Q: The target is a transposase IS4-like domain-containing protein from Cyanophyceae.

Target sequence: MLRDWRDTSLYLSLDTSGLWDLYCIIRVSVVYRGRAVPVGWRVIRHNSYSVKLGVYRDLLKRVAGLLPSGVKVVLLADRGFLDVDLMRYVRAELPWQYRIRVKGNFWFWQPEYGWRQIKQCHLGAGEALLLHQVRLNKTQSLDKVHLWFL

Starting minibinder: DRRLDILFELEVFRFDFIEFAERIERRVKDRDDRKKHQRLERKVRKSLDRFIRALRAGDDDGDDEYRRLKALPEKLAEDLNEFDDYMTRFLRRI

Predicted complex (target, then binder):
Amino acid sequence: MLRDWRDTSLYLSLDTSGLWDLYCIIRVSVVYRGRAVPVGWRVIRHNSYSVKLGVYRDLLKRVAGLLPSGVKVVLLADRGFLDVDLMRYVRAELPWQYRIRVKGNFWFWQPEYGWRQIKQCHLGAGEALLLHQVRLNKTQSLDKVHLWFL
Amino acid sequence: DRRLDILFELEVFRFDFIEFAERIERRVKDRDDRKKHQRLERKVRKSLDRFIRALRAGDDDGDDEYRRLKALPEKLAEDLNEFDDYMTRFLRRI
């Protein structure tokens, strides 16, 4: 699991923002030295029941085509992107690592400890936590989840 | 409140978009490709500026104005997607 911190890993973030309640910009950015430089986006009509997985797959596949070959990629996504099908696609088909960005006040559940917050784990900024059989809210239970503390 | 949040995000996006577009333009060597890049970038900047300006001009009635202004975010979405399509084709060639 531990890698040389000097490796060639490329960090991408997946985010959304709204446009006047009518549209949503889905954005992929390269994260470098505290900045997020956009390298791909797709604008969709806001207020559909859900954004279909195909939209994310098409966007991520296009961004993958822009990247140098042989580069390890870590996709950082907010808790709003806790989607098993998306996570499976990213891990299997691109393939990239998929990590969920969290803050200290983020709650999660484990069989051994029950509910607790990230700040109780004493993680430093940029550290990650690999969790098994975790619940992240009332409706989602995931087996292998990498949490990335910001 | 919501209007101001959108305005802030658009202004940040505008800054980052211009930086990205300029970085890519420096790598465009073909004269016709450069003209296309500049044209599509200008379309995005114009639609961004129109939408930002409309959001800044809003007052207490700003929320009621969004229906009359829906053409602005629609145009921005079209221009952004057109630029994105161009970038995909260009980057596949290099």
């Amino acid at each position: 699991m531990l890698r040389d911190w000097r490796d060639t890993s490329l960090y991408l973030s997946l985010d959304t923002s709204g446009l006047w309640d009518l549209y949503c910009i889905i954005r992929v950015s390269v994260v470098y030295r505290g900045r997020a430089v956009p390298v791909g986006w797709r604008v969709i009509r806001h207020n559909s029941y859900s954004v279909k997985l195909g939209v994310y797959r098409d966007l991520l596949k296009r961004v993958a085509g822009l990247l140098p070959s042989g580069v390890k990629v870590v996709l950082l996504a907010d808790r709003g992107f806790l989607d098993v099908d998306l996570m499976r696609y990213v891990r299997a088909e691109l393939p990239w690592q998929y990590r969920i960005r969290v803050k200290g006040n983020f709650w999660f559940w484990q069989p051994e400890y029950g509910w607790r917050q990230i700040k109780q784990c004493h993680l430093g900024a940029g550290e990650a936590l690999l969790l098994h059989q975790v619940r992240l809210n009332k409706t989602q239970s995931l087996d292998k989840v990498h949490l990335w503390f910001l | 409140d919501r209007r101001l949040d959108i305005l802030f995000e658009l202004e940040v996006f505008r800054f980052d978009f211009i930086e990205f577009a300029e970085r890519i333009e420096r790598r465009v060597k073909d004269r016709d490709d450069r003209k296309k890049h500049q044209r599509l970038e200008r379309k995005v900047r114009k639609s961004l500026d129109r939408f930002i300006r409309a959001l800044r001009a809003g007052d207490d009635d700003g929320d009621d104005e969004y229906r009359r202004l829906k053409a602005l975010p629609e145009k921005l979405a079209e221009d952004l997607n057109e630029f994105d399509d161009y970038m995909t084709r260009f980057l596949r060639r290099i």

All structures and binding effects discussed here are computed predictions, not measurements.

What happens with glutamine in place of Arg3, methionine in place of Glu19 and glutamate in place of Arg23, in the binder's first helix?

A: The variant is inferior by the score and cannot be placed reliably. In the parent sequence, Arg3 meets target Trp20, Arg23 grazes target Val37, and Glu19 forms a salt bridge with target Arg35, which uncharged methionine cannot do.

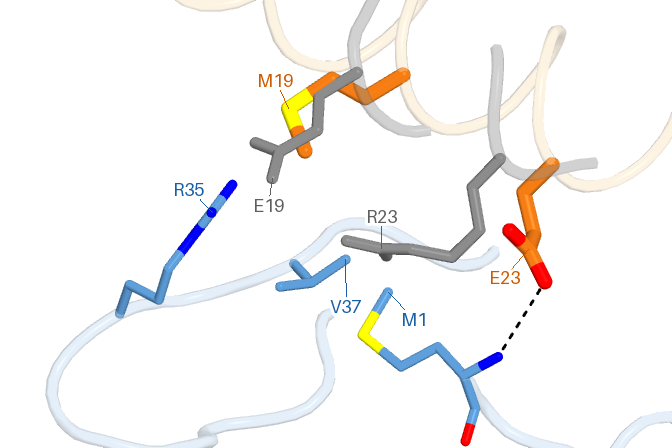
Methionine 19 and glutamate 23 with target Met1, Arg35 and Val37; old side chains are gray, new ones orange and target residues blue. In every panel, a dashed line is a polar contact in that particular model; the description keeps to bonds found in a majority of the models.

Q: And aspartate in place of Glu19, with serine in place of third-helix Asp85?

A: This is inferior by the score, with an uncertain pose. Aspartate keeps the charge but may be too short for target Arg35, while serine removes a charge near target Arg42.

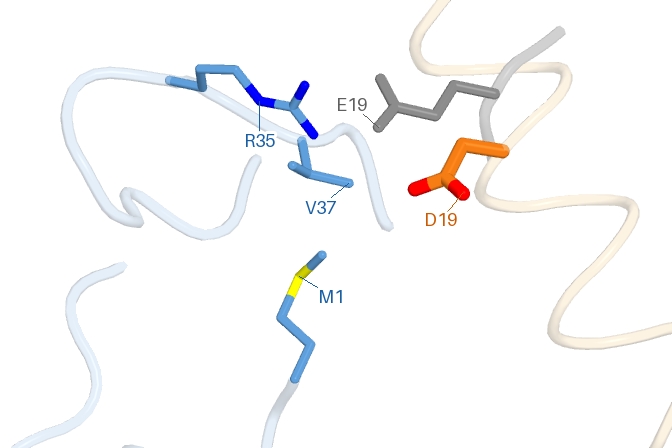
Aspartate 19 with target Met1, Arg35 and Val37.

Q: What about valine in place of first-helix Phe17 and serine in place of third-helix Asp84?

A: Superior by the score, this becomes the parent sequence. Valine retains the contact with target Trp41. Serine trades a salt bridge with target Arg62 for hydrogen bonds to that arginine and the Trp41 backbone. Binder Asp85 takes over the bridge, which may offset the lost charge.

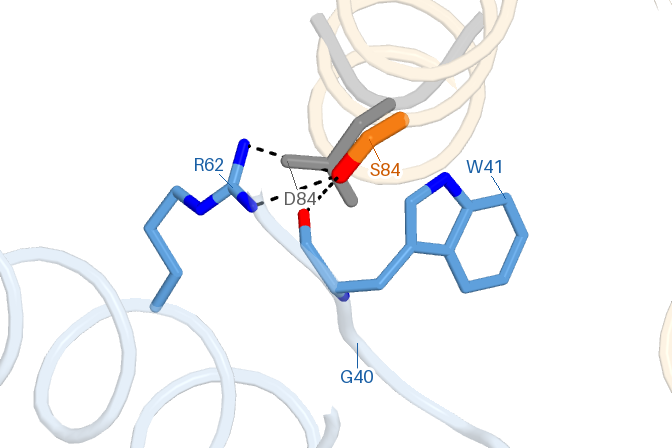
Serine 84 with target Gly40, Trp41 and Arg62.

Q: Leucine in place of Ala77 and asparagine in place of Asp85, in the third helix?

A: The variant is far inferior by the score, and its placement is unclear. Ala77 fits against target Tyr23 and Val43, where leucine may be too bulky. Neutral asparagine cannot keep Asp85's salt bridges to target Arg42 and Arg62.

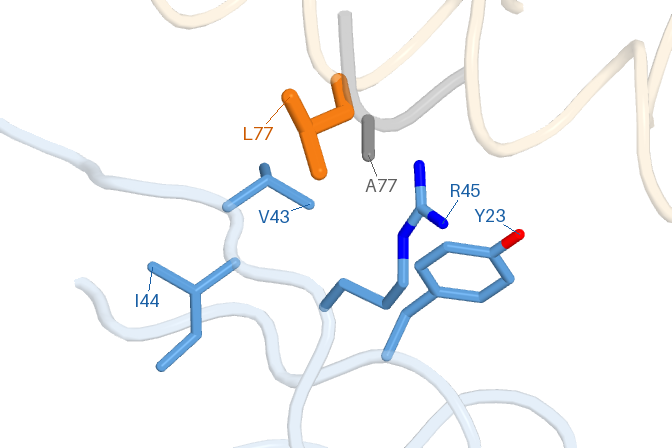
Leucine 77 with target Tyr23, Val43, Ile44 and Arg45.

Q: How about glycine in place of first-helix Val12 and lysine in place of third-helix Glu74?

A: The pair is superior by the score and is carried forward. Position 12 has no lasting target contact either way, and lysine lies against target Tyr23 as glutamate does, so the contacts leave the gain unexplained.

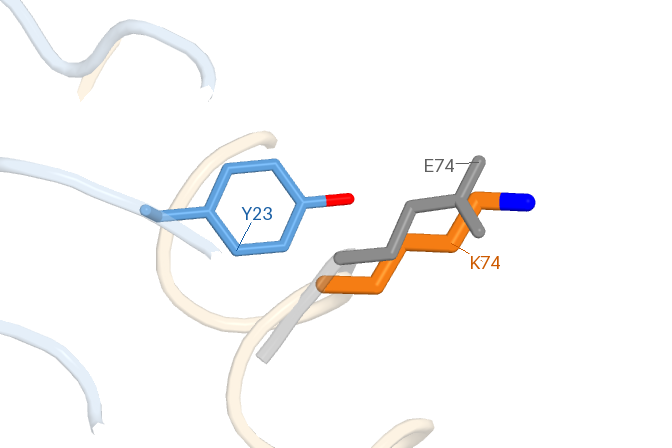
Lysine 74 with target Tyr23.

Q: Valine in place of both first-helix Leu10 and third-helix Leu69?

A: The result is about level by the score, so the parent sequence stays. The shorter side chain at 10 only brushes target Leu19, which leucine contacts fully, while Val69 still reaches target Trp20.

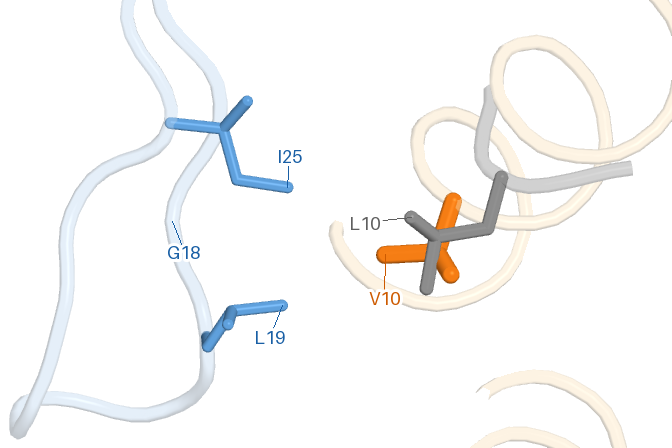
Valine 10 with target Gly18, Leu19 and Ile25.

Q: What of glutamate in place of first-helix Asp16, with lysine in place of Leu76 and phenylalanine in place of Leu80 in the third?

A: Together they are inferior by the score. Glutamate preserves the contacts with target Arg35 and Pro38. Lysine loses leucine's contact with target Leu19, and phenylalanine keeps target Trp41 and Val43 but loses Ile25. Poorer hydrophobic fit is a plausible cause.

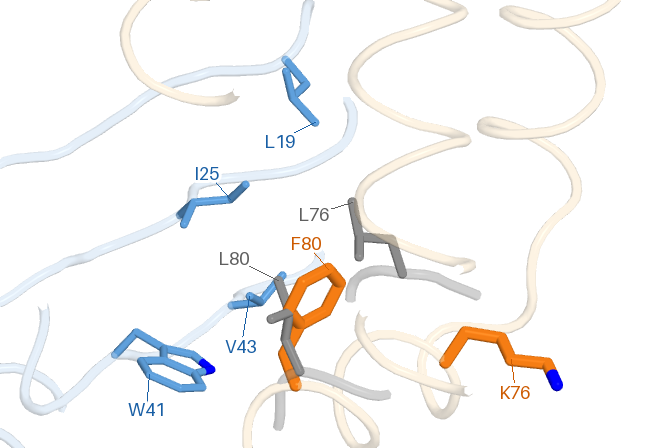
Phenylalanine 80 and lysine 76 with target Leu19, Ile25, Trp41 and Val43.

Q: Threonine in place of Lys74 and isoleucine in place of Leu80?

A: By the score this is far inferior, and no dependable pose emerges. Lys74 rests on target Tyr23, and Leu80 on target Ile25, Trp41 and Val43. Both replacements branch close to the backbone, which may suit neither the helix nor those surfaces.

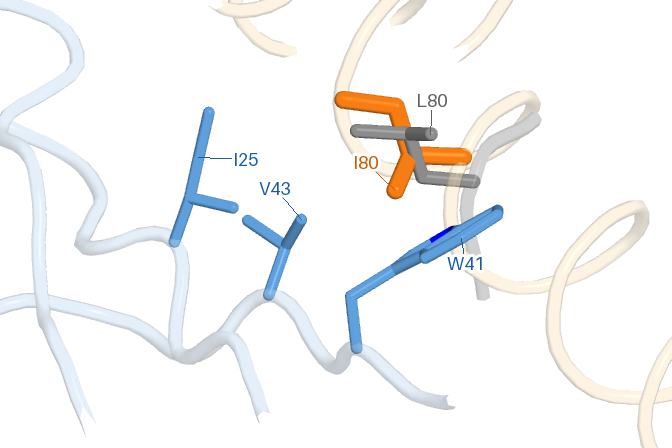
Isoleucine 80 with target Ile25, Trp41 and Val43.

Q: Leucine in place of Phe20, alanine in place of Leu48 and serine in place of Met87, one per helix?

A: This variant is superior by the score and becomes the parent sequence. Phe20 touches target Val39, whereas leucine meets target Trp41, and binder Leu91 picks up Val39. That repacking may help, though positions 48 and 87 could contribute without steadily contacting the target.

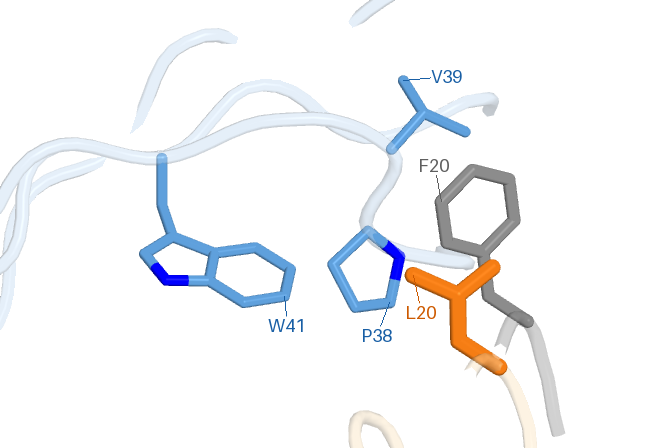
Leucine 20 with target Pro38, Val39 and Trp41.

Q: Tryptophan in place of first-helix Phe13 and methionine in place of third-helix Phe83?

A: These prove far inferior by the score, leaving the pose unresolved. Phe13 nestles among target Ile25, Arg27, Pro38 and Trp41, where a larger ring may not fit. Methionine also removes an aromatic neighbor of Trp41.

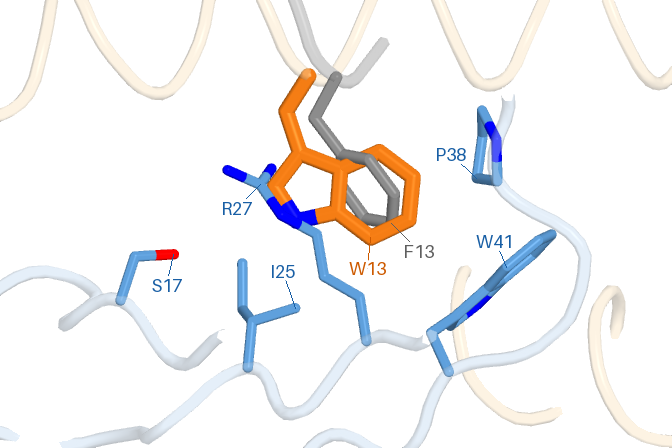
Tryptophan 13 with target Ser17, Ile25, Arg27, Pro38 and Trp41.

Q: Aspartate in place of Val17, Asn81 and Thr88 alike?

A: The variant is far inferior by the score, with no trustworthy placement. Val17 touches target Trp41 and Thr88 skims it, so charge there is probably costly. Asn81 hydrogen-bonds to the backbone of target Val43, and aspartate lacks its amide donor.

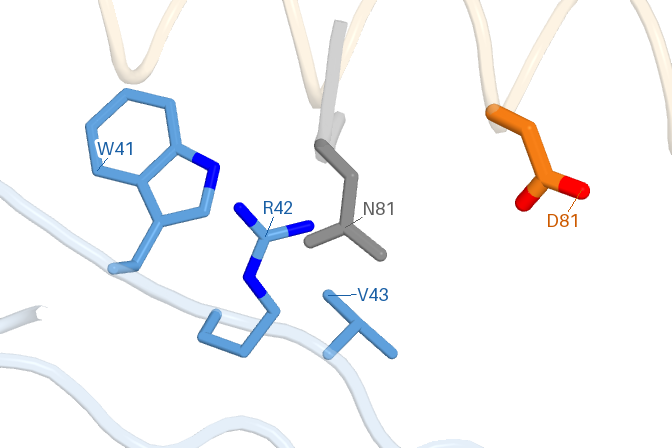
Aspartate 81, overlaid on the parent's pose, with target Trp41, Arg42 and Val43.

Q: Valine in place of Leu69, threonine in place of Lys70 and alanine in place of Pro73, along the third helix?

A: The trio is superior by the score and is kept. Lys70 only grazes target Leu22, but threonine contacts and hydrogen-bonds to target Trp20. Val69 holds on to Trp20, and Ala73 to Trp20 and target Tyr23. Binder Tyr66 gains contact with Trp20 and a hydrogen bond to target Asp21. The added bonds may help, as may removing a helix-straining proline.

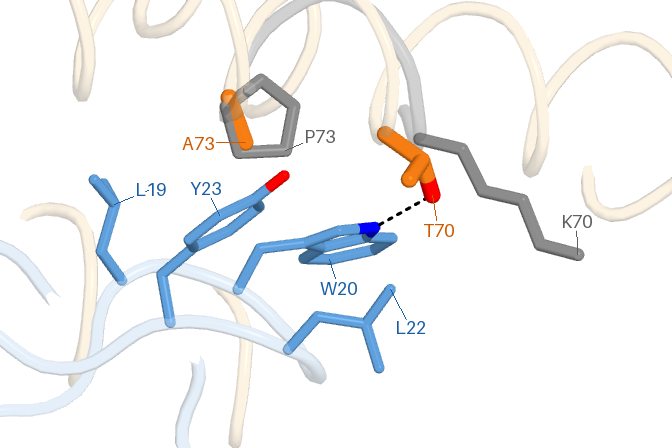
Alanine 73 and threonine 70 with target Leu19, Trp20, Leu22 and Tyr23.

Q: Arginine in place of second-helix Leu55, serine in place of loop residue Gly62 and tyrosine in place of Phe83?

A: They come out inferior by the score. Arginine still meets target Trp20, tyrosine still meets target Trp41, and position 62 stays off the interface. However, binder Ile6 and Thr88 lose those respective tryptophans, and binder Arg2 loses its salt bridge to target Asp21. Added polarity may disturb both patches.

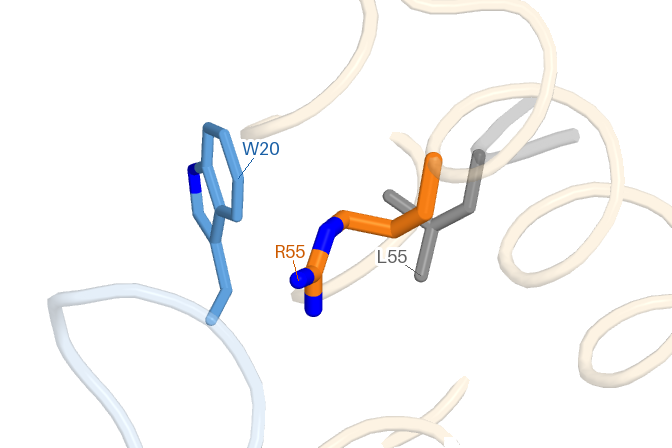
Arginine 55 with target Trp20.

Q: Aspartate in place of first-helix Glu25 and alanine in place of second-helix Arg53?

A: Little changes by the score, and the parent sequence stands. Neither position steadily contacts the target, before or after. Binder Arg27 approaches the like-charged target Arg3, without evident cost.

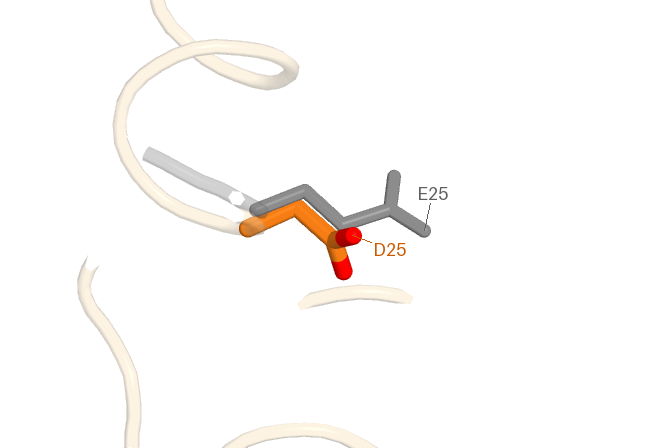
Aspartate 25, with no target residue near enough to draw.

Q: Leucine in place of Phe13, alanine in place of Leu20 and glutamine in place of Asn81?

A: This combination is far inferior by the score, and its pose is indeterminate. Two side chains against target Trp41 shrink, and the longer glutamine may misplace the amide that bonds to target Val43.

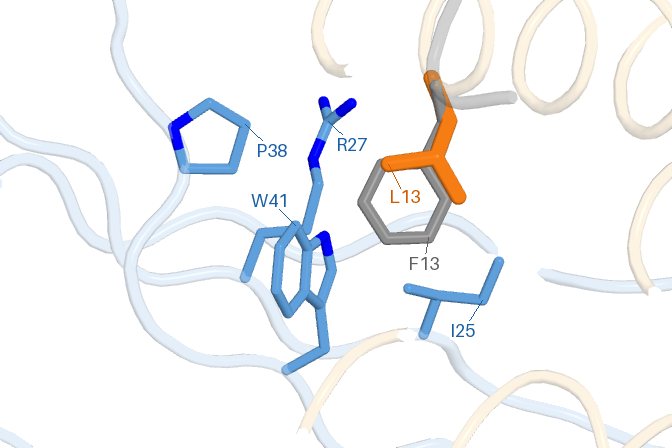
Leucine 13 with target Ile25, Arg27, Pro38 and Trp41.

Q: Tyrosine in place of Phe13 and phenylalanine in place of Val69?

A: By the score, the variant is far inferior. Tyrosine hydrogen-bonds to target Ser17 and the Gly18 backbone and keeps Ile25, but loses Arg27, Pro38 and Trp41. Phe69 still touches target Trp20, while binder Tyr66 loses target Asp21. The new bonds seemingly cannot repay the lost contacts.

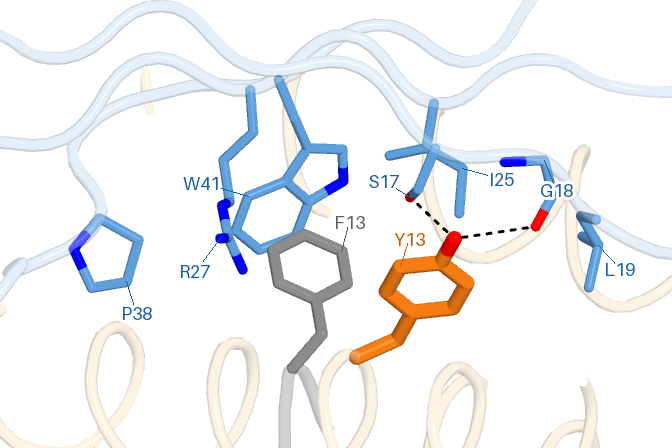
Tyrosine 13 with target Ser17, Gly18, Leu19, Ile25, Arg27, Pro38 and Trp41.

Q: Alanine in place of second-helix Arg50 and lysine in place of Arg92, near the binder's end?

A: The pair is inferior by the score. Position 50 has no steady target partner, and lysine touches target Leu66 just as arginine does, so the contacts offer no explanation.

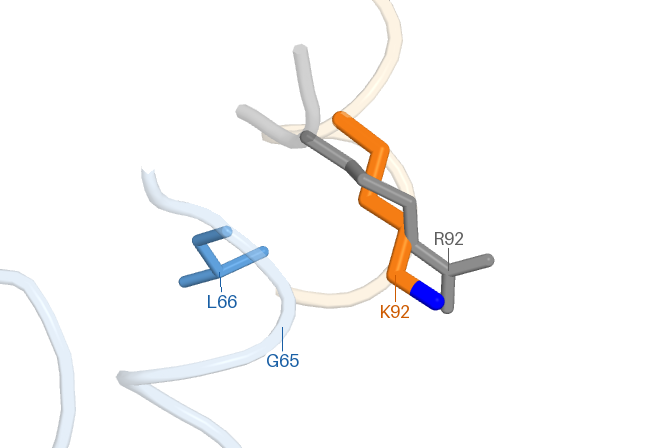
Lysine 92 with target Gly65 and Leu66.

Q: Which design is best overall?

A: The one that adds Val69, Thr70 and Ala73 to the earlier retained substitutions. It is far superior to the start by the score, with a confidently predicted interface.

Final sequence: DRRLDILFELEGFRFDVIELAERIERRVKDRDDRKKHQRLERKVRKSADRFIRALRAGDDDGDDEYRRVTALAKKLAEDLNEFSDYSTRFLRRI

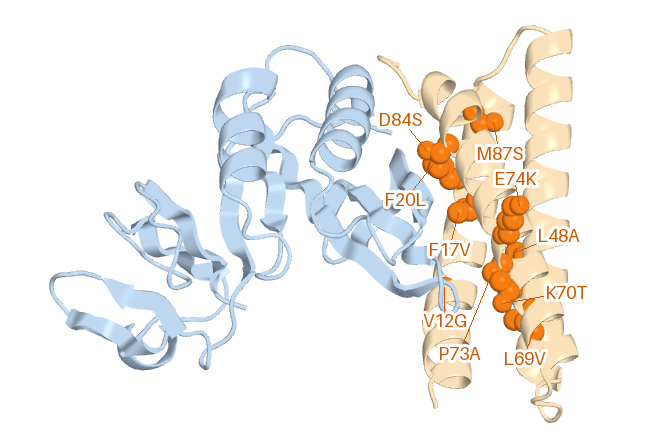
The final complex, with the target pale blue, the binder pale orange and side chains that differ from the start as orange spheres.

Q: What does this target want from a binder?

A: The predictions favor covering two target tryptophans, although substitutions come in groups, so individual preferences are inferred. Around target Trp41 and its neighboring strands, they favor the binder's hydrophobic Phe13, Val17, Leu20, Leu80 and Phe83. Around target Leu19, Trp20 and Tyr23, they favor nonpolar Leu55 and Leu76, compact Val69, Ala73 and Ala77, and hydrogen bonds from Tyr66 and Thr70.

They also favor short polar side chains at binder Asn81 and Ser84, bonding to the target's backbone, and an acidic Asp85 facing target Arg42 and Arg62. They disfavor new charges in the hydrophobic patches, extra bulk at 77, and replacing Phe13, Leu80 or Asn81, even with close chemical relatives.